Mutating an antibody Fv against a Myxococcus HicB antitoxin

The target is a type II toxin-antitoxin system HicB family antitoxin from Myxococcus, possibly a single domain of it: MSCRRLSLIYSSKRTSSGWRVSITADGLAPVSEEAPTSDEAKTAAYASLQRLVDESEARGRPIRIEDYAVQTQFDPEEVFQ

The starting Fv, with its heavy chain (HC) and light chain (LC) each numbered sequentially: VH: QVQLVQSGAEVKKPGSSVKVSCKASGGSISDSIISWVRQAPGQGLEWMGWINEFFRKKNYAQKFQGRVIITADESSNTAYMELNSLKSEDTAVYYCAKISNVRDDDDDDDNYKLDVIWGQGTMVTVSS VL: DIVLTQTPLSLPVSLGDQASISCRSSQSLLDSDGNTNLHWYLQKPGQSPKLLIYKVSNRYSGVPDRFSGSGSGTDFTLKISRVEAEDLGVYFCSQIDEDNRITFGAGTKLELK

In silico complex, binder last:
């Protein structure tokens, strides 16, 4: 059992007013951003994630996203018609 | 709705390099896995590597480590595969494929559908 | 490295026949989340591969119900209950591991007798 691998889950979802992108990553606060388009929501979510990484680094706890096991989940409206 | 359109066929000499492009429309190249797979004439499928540019991750098959470079450009929504030091046995059709996990409509967040979209393929011929 | 062994490599059929294709993995394909990441593709002449079955038994969108997948651990089977002309081509099993590395079987050519 490999319980030592850090995990990151990216998830996008269509909402009634737009799109929501969530990122949950071990050792960081959860990120959730909403925007009218999916591109805007994911750009905002990535910026929030980068801020959390930078803040952790500034406190002497460096986070390397490239070391995480990444899973991505997309809303059907992003993939199917 | 998502489409991957690859660059045109190429004829190359041994020892040269080729760079194949894979442009996405109807979806982003950057936030999913773009995988490269080749197929020599009359042969099976051979995975070469993948990129997820959004999370700055790449992975290469051991056979191609040191010869292949996979990149992506968000501004043009295009992924690239470069293969160096070409030999006649590199003659193949090269495919890009976009691999996505798609949420099921049910409340069960652990269950996902797999989606795979292939480019049309790019024939690369290596001959003197 | 994971090796996928398909049998048979060539499967001659008449239209309307039942067809069965085997894929055997050199090691278990069960991942840490309890998923078995064994997939099937059909490649028709001159075309890109197309996803047919994902995670052993799930039909991809638009795939007819005459296609079914089964198996567990290391032994997997694709069945076609009644072969139609559009089913002819090469079938590949494939696995995607937790690092998204991909292996393909050598392929099974479904062709008319």
């Amino acid at each position: 059992m490999s319980c030592r691998r850090l995990s990151l889950i990216y998830s996008s979802k269509r909402t009634s007013s737009g799109w929501r992108v969530s990122i949950t990553a071990d050792g960081l606060a959860p990120v959730s951003e909403e925007a009218p388009t999916s591109d805007e929501a994911k750009t905002a979510a990535y910026a929030s994630l980068q801020r959390l990484v930078d803040e952790s680094e500034a406190r002497g706890r460096p986070i390397r996203i490239e070391d995480y096991a990444v899973q991505t989940q997309f809303d059907p409206e992003e993939v199917f018609q | 709705q998502v489409q991957l359109v690859q660059s045109g066929a190429e004829v190359k000499k041994p020892g040269s390099s080729v760079k194949v492009s894979c442009k996405a429309s109807g979806g982003s190249i950057s936030d999913s896995i773009i995988s490269w797979v080749r197929q020599a004439p009359g042969q099976g499928l051979e995975w070469m590597g993948w990129i997820n540019e959004f999370f700055r991750k790449k992975n290469y098959a051991q056979k191609f480590q040191g010869r292949v470079i996979i990149t992506a450009d968000e501004s043009s929504n295009t992924a690239y595969m470069e293969l160096n030091s070409l030999k006649s046995e590199d003659t193949a059709v090269y495919y890009c494929a976009k691999i996505s996990n798609v949420r099921d409509d049910d409340d069960d967040d652990d269950n996902y559908k797999l989606d795979v979209i292939w480019g049309q393929g790019t024939m690369v011929t290596v001959s003197s | 490295d994971i090796v996928l062994t398909q049998t048979p490599l060539s499967l001659p059929v008449s239209l309307g026949d039942q067809a069965s294709i085997s894929c055997r993995s050199s090691q278990s394909l069960l991942d840490s989340d309890g998923n078995t990441n064994l997939h099937w593709y059909l490649q028709k002449p001159g075309q890109s591969p197309k996803l047919l079955i994902y995670k052993v038994s799930n039909r991809y969108s638009g795939v007819p119900d005459r296609f079914s997948g089964s198996g567990s651990g290391t032994d997997f089977t694709l069945k076609i209950s009644r072969v139609e002309a559009e089913d002819l081509g090469v079938y590949f099993c494939s696995q995607i591991d937790e690092d998204n590395r991909i292996t393909f079987g050598a392929g099974t050519k479904l062709e008319l007798k």

All structures and binding effects described here are computed, not measured.

The first mutant combines HC Ser100→Ala and HC Asp109→Thr, and it is predicted to weaken binding relative to the starting Fv, which remains the parent. Both positions lie in CDR-H3, where Ser100 packs against target Phe74 and Asp109 only grazes target Gln73. The mutant cannot be placed on the target with confidence, and such modest contacts do not explain why.

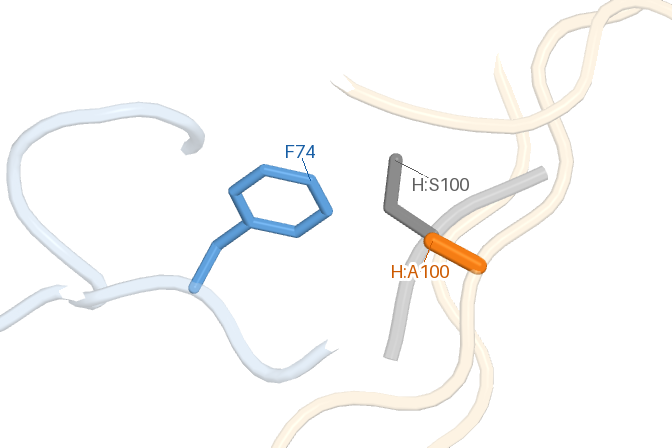
HC Ser100→Ala beside target Phe74, with the mutant overlaid on the parent's pose, the old side chain gray, the new one orange and the target blue. Here and below, any dashes link polar atoms that lie close in one sampled model; a bond that most other predictions lack is treated as absent in the text.

HC Val102→Leu with HC Arg103→Asn, also in CDR-H3, is computed to be unfavorable. In the parent, Val102 rests on target Pro76, Val79 and Phe80, while Arg103 hydrogen-bonds to target Ser11 and the Ser12 backbone and pairs its own backbone with that of Phe74. No reliable binding mode emerges for the mutant. Leucine may crowd the nonpolar patch, or asparagine may lack arginine's reach.

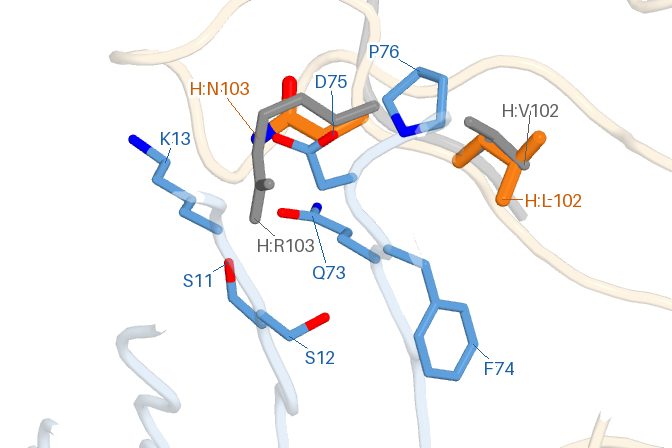
HC Val102→Leu and Arg103→Asn near target Ser11 to Lys13 and Gln73 to Pro76.

Pairing HC Glu53→Asp in CDR-H2 with HC Asp115→Asn in CDR-H3 is predicted to be beneficial, and this mutant becomes the parent. Position 53 has no lasting contact with the target in either form, and position 115 lies against target Val79 and Phe80 before and after. A neutral amide should cost less than a carboxylate beside these nonpolar groups, which could account for the gain, although neither mutation is tested alone.

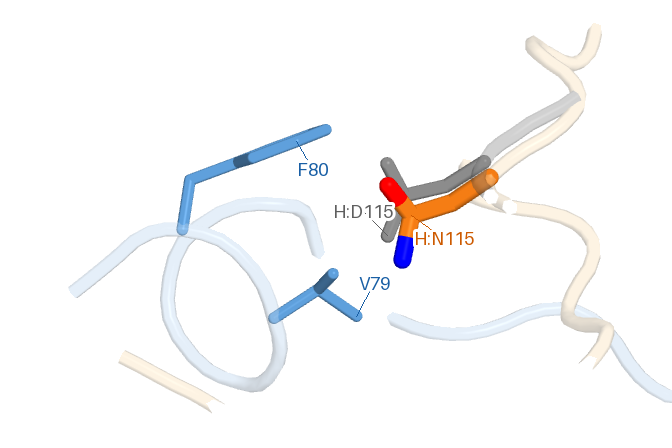
HC Asp115→Asn beside target Val79 and Phe80.

HC Phe55→Val together with HC Arg103→Leu is predicted to weaken binding sharply. The parent's Phe55, in CDR-H2, sits in a hydrophobic pocket lined by target Leu8, Tyr10, Ile65 and Val70, and its Arg103 lies along target Lys13 while keeping its hydrogen bonds. Valine offers much less surface than phenylalanine, and leucine has no polar tip. Either could be why the mutant's placement becomes uncertain.

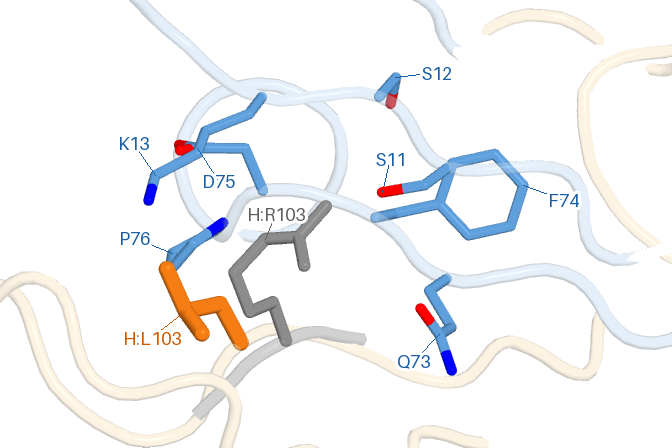
HC Arg103→Leu among target Ser11, Ser12, Lys13 and Phe74.

The combination of HC Phe55→Ile and HC Asn101→Arg is computed to be strongly unfavorable. Asn101, in CDR-H3, hydrogen-bonds to the backbone of target Thr72 and pairs main chain to main chain with Phe74. The mutant yields no trustworthy complex. A long arginine may not fit so close to the target strand, and a branched isoleucine may be a poor substitute for a flat ring in the pocket.

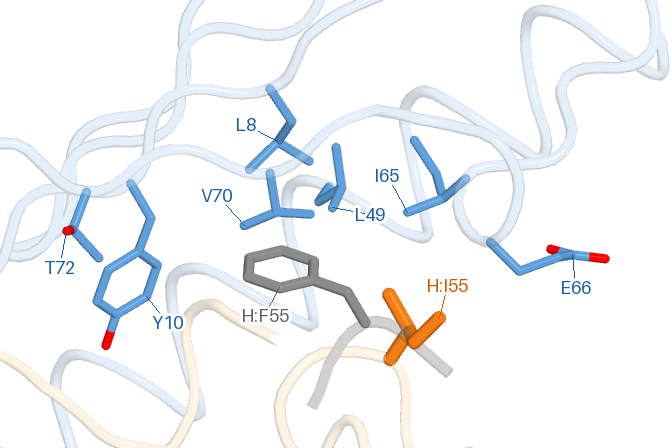
HC Phe55→Ile in the pocket around target Leu8, Tyr10, Ile65 and Val70.

HC Asn101→Asp with LC Tyr60→Leu is predicted to be neutral, so the parent is kept. Aspartate, which lacks the amide donor, loses the hydrogen bond to target Thr72 but preserves the backbone pairing with Phe74. Leu60, in CDR-L2, gives up the tyrosine's marginal touch on target Phe80. Meanwhile HC Tyr112 gains packing and a hydrogen bond with target Gln73, which may offset these losses.

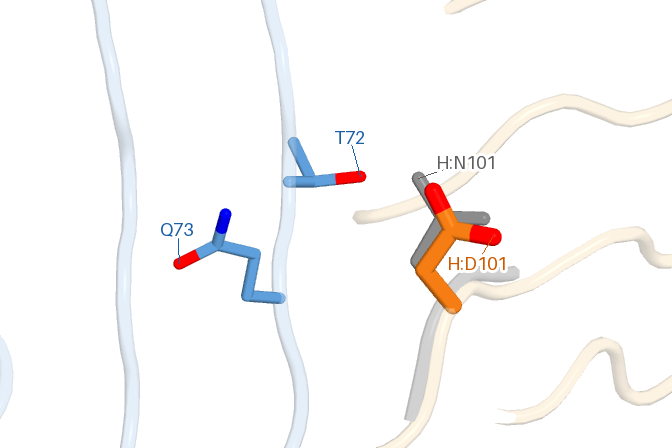
HC Asn101→Asp beside target Thr72 and Gln73.

For HC Phe54→Leu with HC Phe55→Pro, the predicted effect is severely deleterious. Phe54 packs on target Tyr10 and Tyr46, next to the pocket that holds Phe55, so both rings of CDR-H2 disappear at once. Proline also restricts the loop backbone. The model finds no convincing way to dock this mutant, plausibly because so much hydrophobic surface is gone.

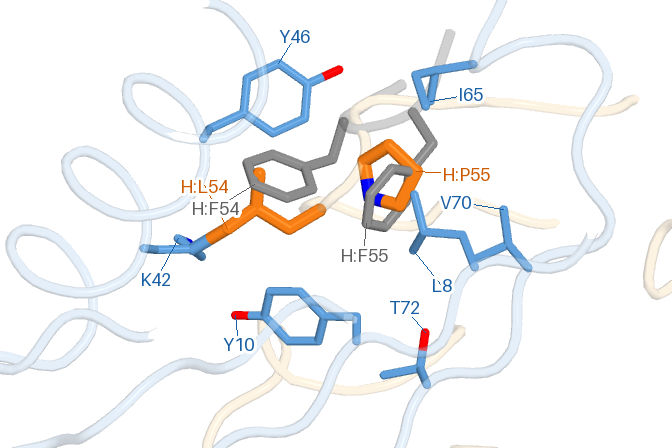
HC Phe54→Leu and Phe55→Pro near target Leu8, Tyr10, Tyr46, Ile65 and Val70.

HC Asp109→Gln plus LC Asp99→Glu is computed to leave binding essentially unchanged, and neither is carried forward. In CDR-L3, Glu99 makes the same salt bridge to target Arg5 as the aspartate, suggesting that either length of acid will serve. Gln109 loses the faint contact with target Gln73, and HC Lys113 comes to rest on target Phe80.

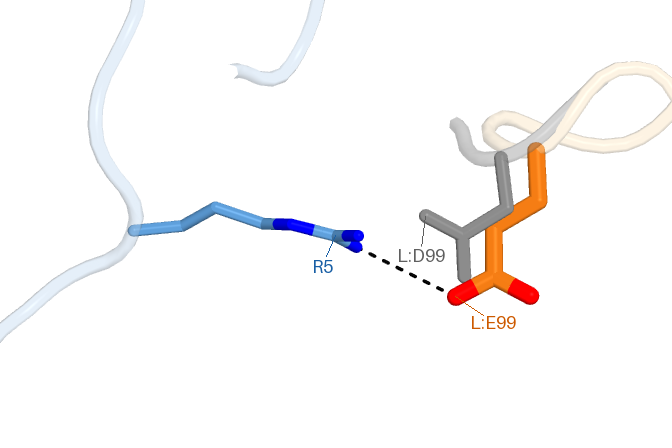
LC Asp99→Glu facing target Arg5.

HC Asn52→Ile and HC Arg56→Gly, both in CDR-H2, are together predicted to strengthen binding greatly, and this mutant is the new parent. The local contacts say little: position 52 only brushes target Val70 and Thr72 in either form, and glycine drops the arginine's glancing contacts with target Tyr46, Gln50 and Glu66. Elsewhere, CDR-H1 engages more closely, with HC Ser28 hydrogen-bonding to target Lys42 and HC Asp31 packing on and hydrogen-bonding to Tyr10. HC Ser32 and Val102 lose their packing on target Phe74 and Phe80, respectively.

In this new parent, the contacts of HC Phe54 and Phe55 also take in target Ile23. Glycine's backbone freedom or isoleucine's nonpolar bulk may help the loop seat its rings, but the two effects cannot be separated.

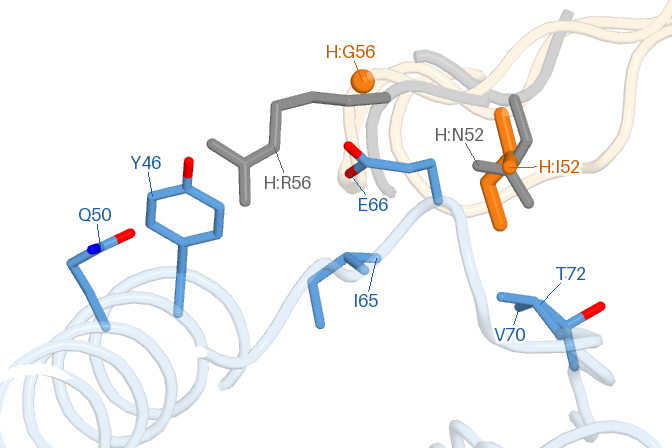
HC Asn52→Ile and Arg56→Gly near target Tyr46, Gln50, Glu66, Val70 and Thr72.

Introducing HC Phe55→Met and HC Lys57→Gln is predicted to be highly deleterious. The parent's Phe55 touches target Leu8, Tyr10, Ile23, Leu49, Ile65 and Val70, whereas methionine reaches only Leu8 and Ile65. Gln57 removes a positive charge near target Arg5 and keeps the hydrogen bonds to the Glu66 and Tyr68 backbone, adding one to Ile65, but trades packing on Ile65 and Val70 for Glu66. HC Ser28 and LC Glu98 also lose hydrogen bonds to the target. The underfilled pocket seems the likeliest cost.

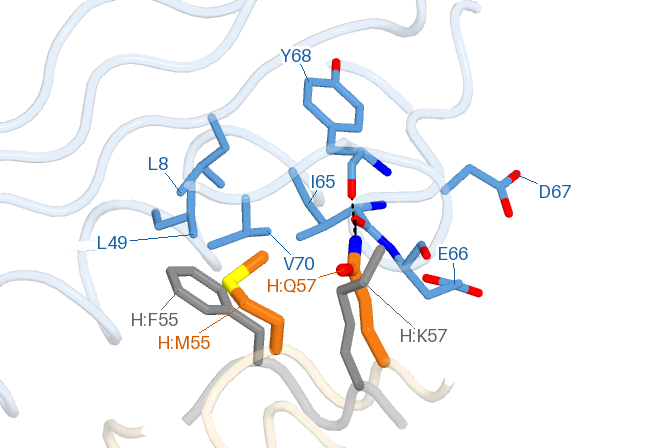
HC Phe55→Met and Lys57→Gln near target Leu8, Leu49, Ile65, Glu66, Tyr68 and Val70.

A mutant carrying HC Phe55→Leu and HC Ser100→Thr is computed to be very unfavorable. Threonine packs on target Phe74 as serine does. Leucine retains target Leu8, Ile65 and Val70 but misses Tyr10, Ile23 and Leu49, while HC Phe54 slips off Ile23 and Lys42, and HC Asp31 loses its hydrogen bond to Tyr10. New contacts, including a hydrogen bond from LC Asp33 to target Gln71, do not compensate. Hydrophobicity alone appears insufficient at position 55.

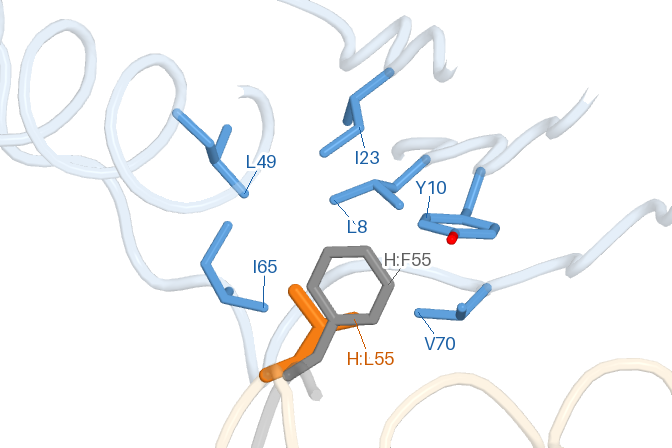
HC Phe55→Leu among target Leu8, Tyr10, Ile23, Leu49, Ile65 and Val70.

In CDR-H1, HC Ser30→Glu with HC Asp31→Met is predicted to weaken binding substantially. Asp31 forms a salt bridge with target Lys42 and a hydrogen bond with Tyr10. Methionine loses both, though it keeps the packing on those residues and Phe74, adds a backbone hydrogen bond to Thr72 and removes a like charge near Glu78. Glu30 makes its own salt bridge to Lys42, which serine scarcely touches, but HC Ser28 lets go of that lysine and HC Phe54 leaves Tyr10 and Ile23. The exact placement of the acid may therefore matter.

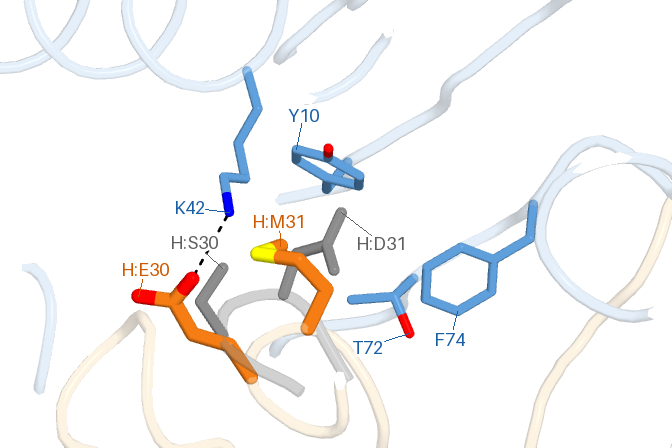
HC Ser30→Glu and Asp31→Met near target Tyr10, Lys42, Thr72 and Phe74.

HC Phe55→His alongside LC Ser32→Leu is predicted to be markedly deleterious. Ser32, in CDR-L1, has no persistent target contact to lose, so suspicion falls mainly on the histidine. Its ring is smaller and more polar than phenylalanine's, and would probably be costly to bury in a largely aliphatic pocket. The predicted complex is too uncertain to show new contacts.

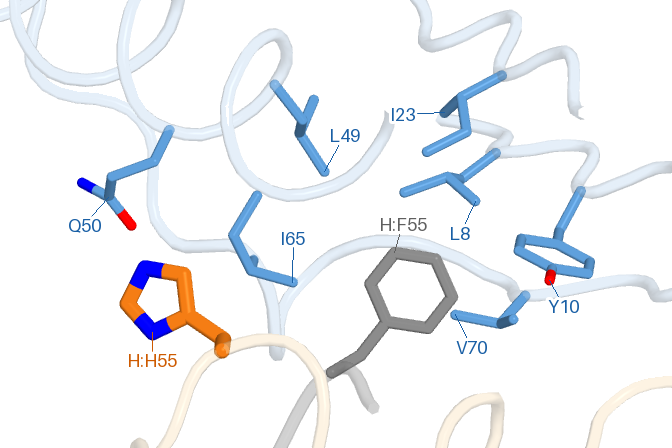
HC Phe55→His in the pocket formed by target Leu8, Tyr10, Ile23, Leu49, Ile65 and Val70.

Combining HC Asp31→Phe with HC Lys113→Arg is computed to be unfavorable by a wide margin. In CDR-H3, Arg113 packs on target Phe80, which lysine only skims. Phe31 packs on target Tyr10, Lys42 and Tyr46, but gives up the aspartate's salt bridge, hydrogen bond and contact with Phe74. HC Phe54 and Phe55 both lose Tyr10, and HC Ser28 loses Lys42. As with methionine, a large nonpolar group here seems to disturb its neighbors while forfeiting the polar interactions.

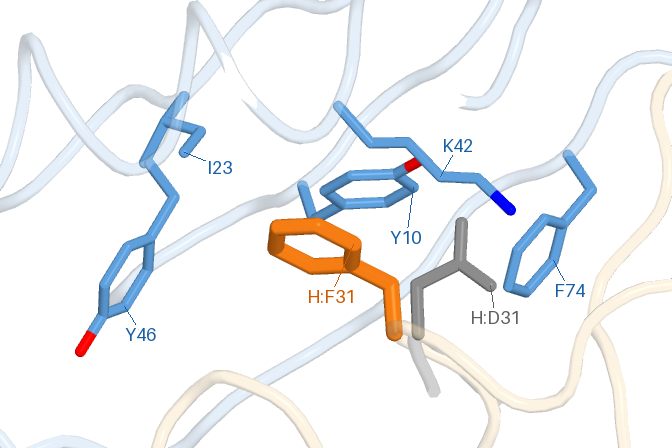
HC Asp31→Phe near target Tyr10, Lys42, Tyr46 and Phe74.

HC Ser28→Glu with HC Phe55→Val is predicted to weaken binding considerably. Glu28 exchanges the serine's hydrogen bond to target Lys42 for a position near the like-charged target Asp39. Valine touches only Ile65 in the pocket, while HC Asp31 comes away from target Tyr10 and HC Lys57 stops packing on Ile65. Charge repulsion and lost packing may both contribute.

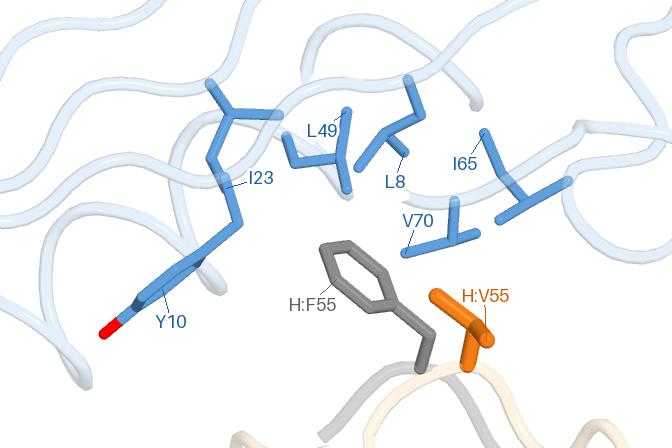
HC Phe55→Val among target Leu8, Tyr10, Ile23, Leu49, Ile65 and Val70.

The pair HC Phe55→Arg and LC Asn100→Tyr is predicted to be strongly deleterious. In the parent, Asn100 of CDR-L3 hydrogen-bonds to the backbone of target Val70, a role a bulky tyrosine is unlikely to reproduce. Arginine, for its part, would bring a charge into the hydrophobic pocket. These remain inferences, since the mutant has no well-defined position on the target.

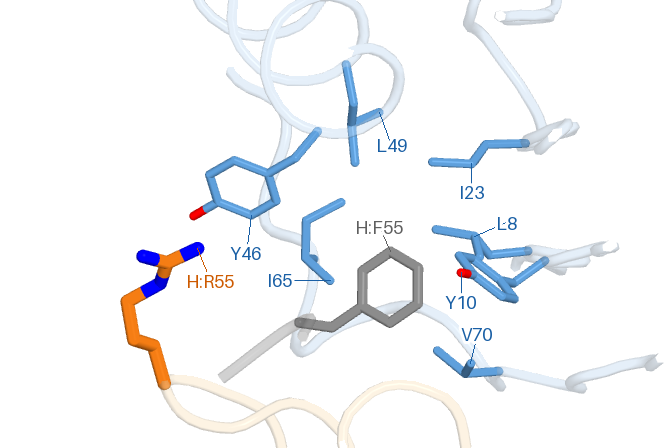
HC Phe55→Arg, with the mutant overlaid on the parent's pose, near target Leu8, Tyr10, Ile23, Tyr46, Leu49, Ile65 and Val70.

With HC Ser32→Ile and HC Arg103→Gly, the computed effect is again very unfavorable. Ser32, in CDR-H1, makes only slight contact with target Phe74. Arg103 in this parent forms a salt bridge with target Asp75, lies along Lys13 despite their like charges, and maintains the backbone pairing with Phe74. Glycine removes the side chain and may loosen that pairing, while isoleucine could crowd Phe74. No dependable complex is predicted.

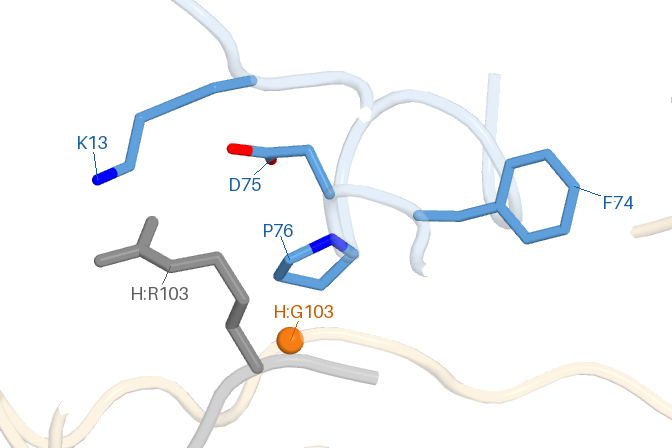
HC Arg103→Gly near target Lys13, Phe74, Asp75 and Pro76.

HC Ser28→Asp together with HC Phe54→Trp is predicted to weaken binding greatly. Asp28 turns the hydrogen bond with target Lys42 into a salt bridge, but it also sits close to target Asp39. Tryptophan keeps the packing on target Tyr10, Lys42 and Tyr46, yet both it and HC Phe55 lose Ile23. The larger ring may keep the loop from settling fully, and the neighboring acid may cancel the value of the salt bridge.

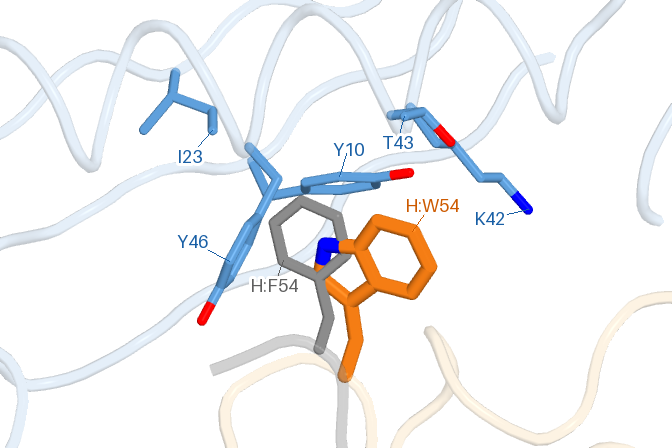
HC Phe54→Trp among target Tyr10, Ile23, Lys42 and Tyr46.

The best design overall carries HC Asn52→Ile, Glu53→Asp, Arg56→Gly and Asp115→Asn, with the LC unchanged. Its interface is modelled with confidence, and it is predicted to bind far more strongly than the starting Fv: VH: QVQLVQSGAEVKKPGSSVKVSCKASGGSISDSIISWVRQAPGQGLEWMGWIIDFFGKKNYAQKFQGRVIITADESSNTAYMELNSLKSEDTAVYYCAKISNVRDDDDDDDNYKLNVIWGQGTMVTVSS VL: DIVLTQTPLSLPVSLGDQASISCRSSQSLLDSDGNTNLHWYLQKPGQSPKLLIYKVSNRYSGVPDRFSGSGSGTDFTLKISRVEAEDLGVYFCSQIDEDNRITFGAGTKLELK

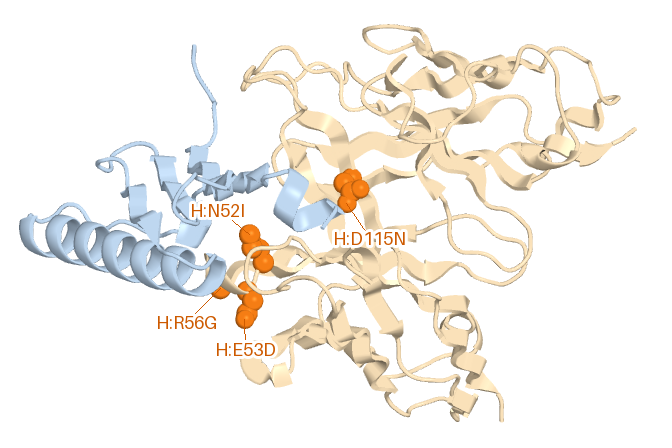
The whole final complex, with the target pale blue, the Fv pale orange and the side chains that differ from the start as orange spheres.

Since every mutant contains two mutations, preferences at single positions are inferred. Most consistently, the predictions favor phenylalanine at HC 55, filling the target pocket of Leu8, Tyr10, Ile23, Leu49, Ile65 and Val70; every mutant with an aliphatic, polar or charged replacement fares much worse. They also favor phenylalanine over leucine or tryptophan at HC 54, against target Tyr10, Ile23, Lys42 and Tyr46. Around these rings, HC Ile52 and Gly56 are favored as a pair. Target Lys42 and Tyr10 appear best served by a short acid at HC 31 and a neutral serine at HC 28, avoiding nonpolar bulk at the former and a negative charge near target Asp39 at the latter.

Along target Thr72 to Phe80, the predictions favor keeping CDR-H3 paired with the Phe74 backbone, with HC Ser100, asparagine or aspartate at 101, Val102 against Pro76 and Val79, and Arg103 reaching Asp75. Neutral HC Asn115 beside target Val79 is favored in company with HC Asp53. The best design also keeps HC Lys57 and LC Asn100 hydrogen-bonded to the target backbone, and either acid at LC 99 suits target Arg5. Above all, the predictions favor leaving the aromatic core intact, since new contacts at the rim do not make up for disturbing it in any of these mutants.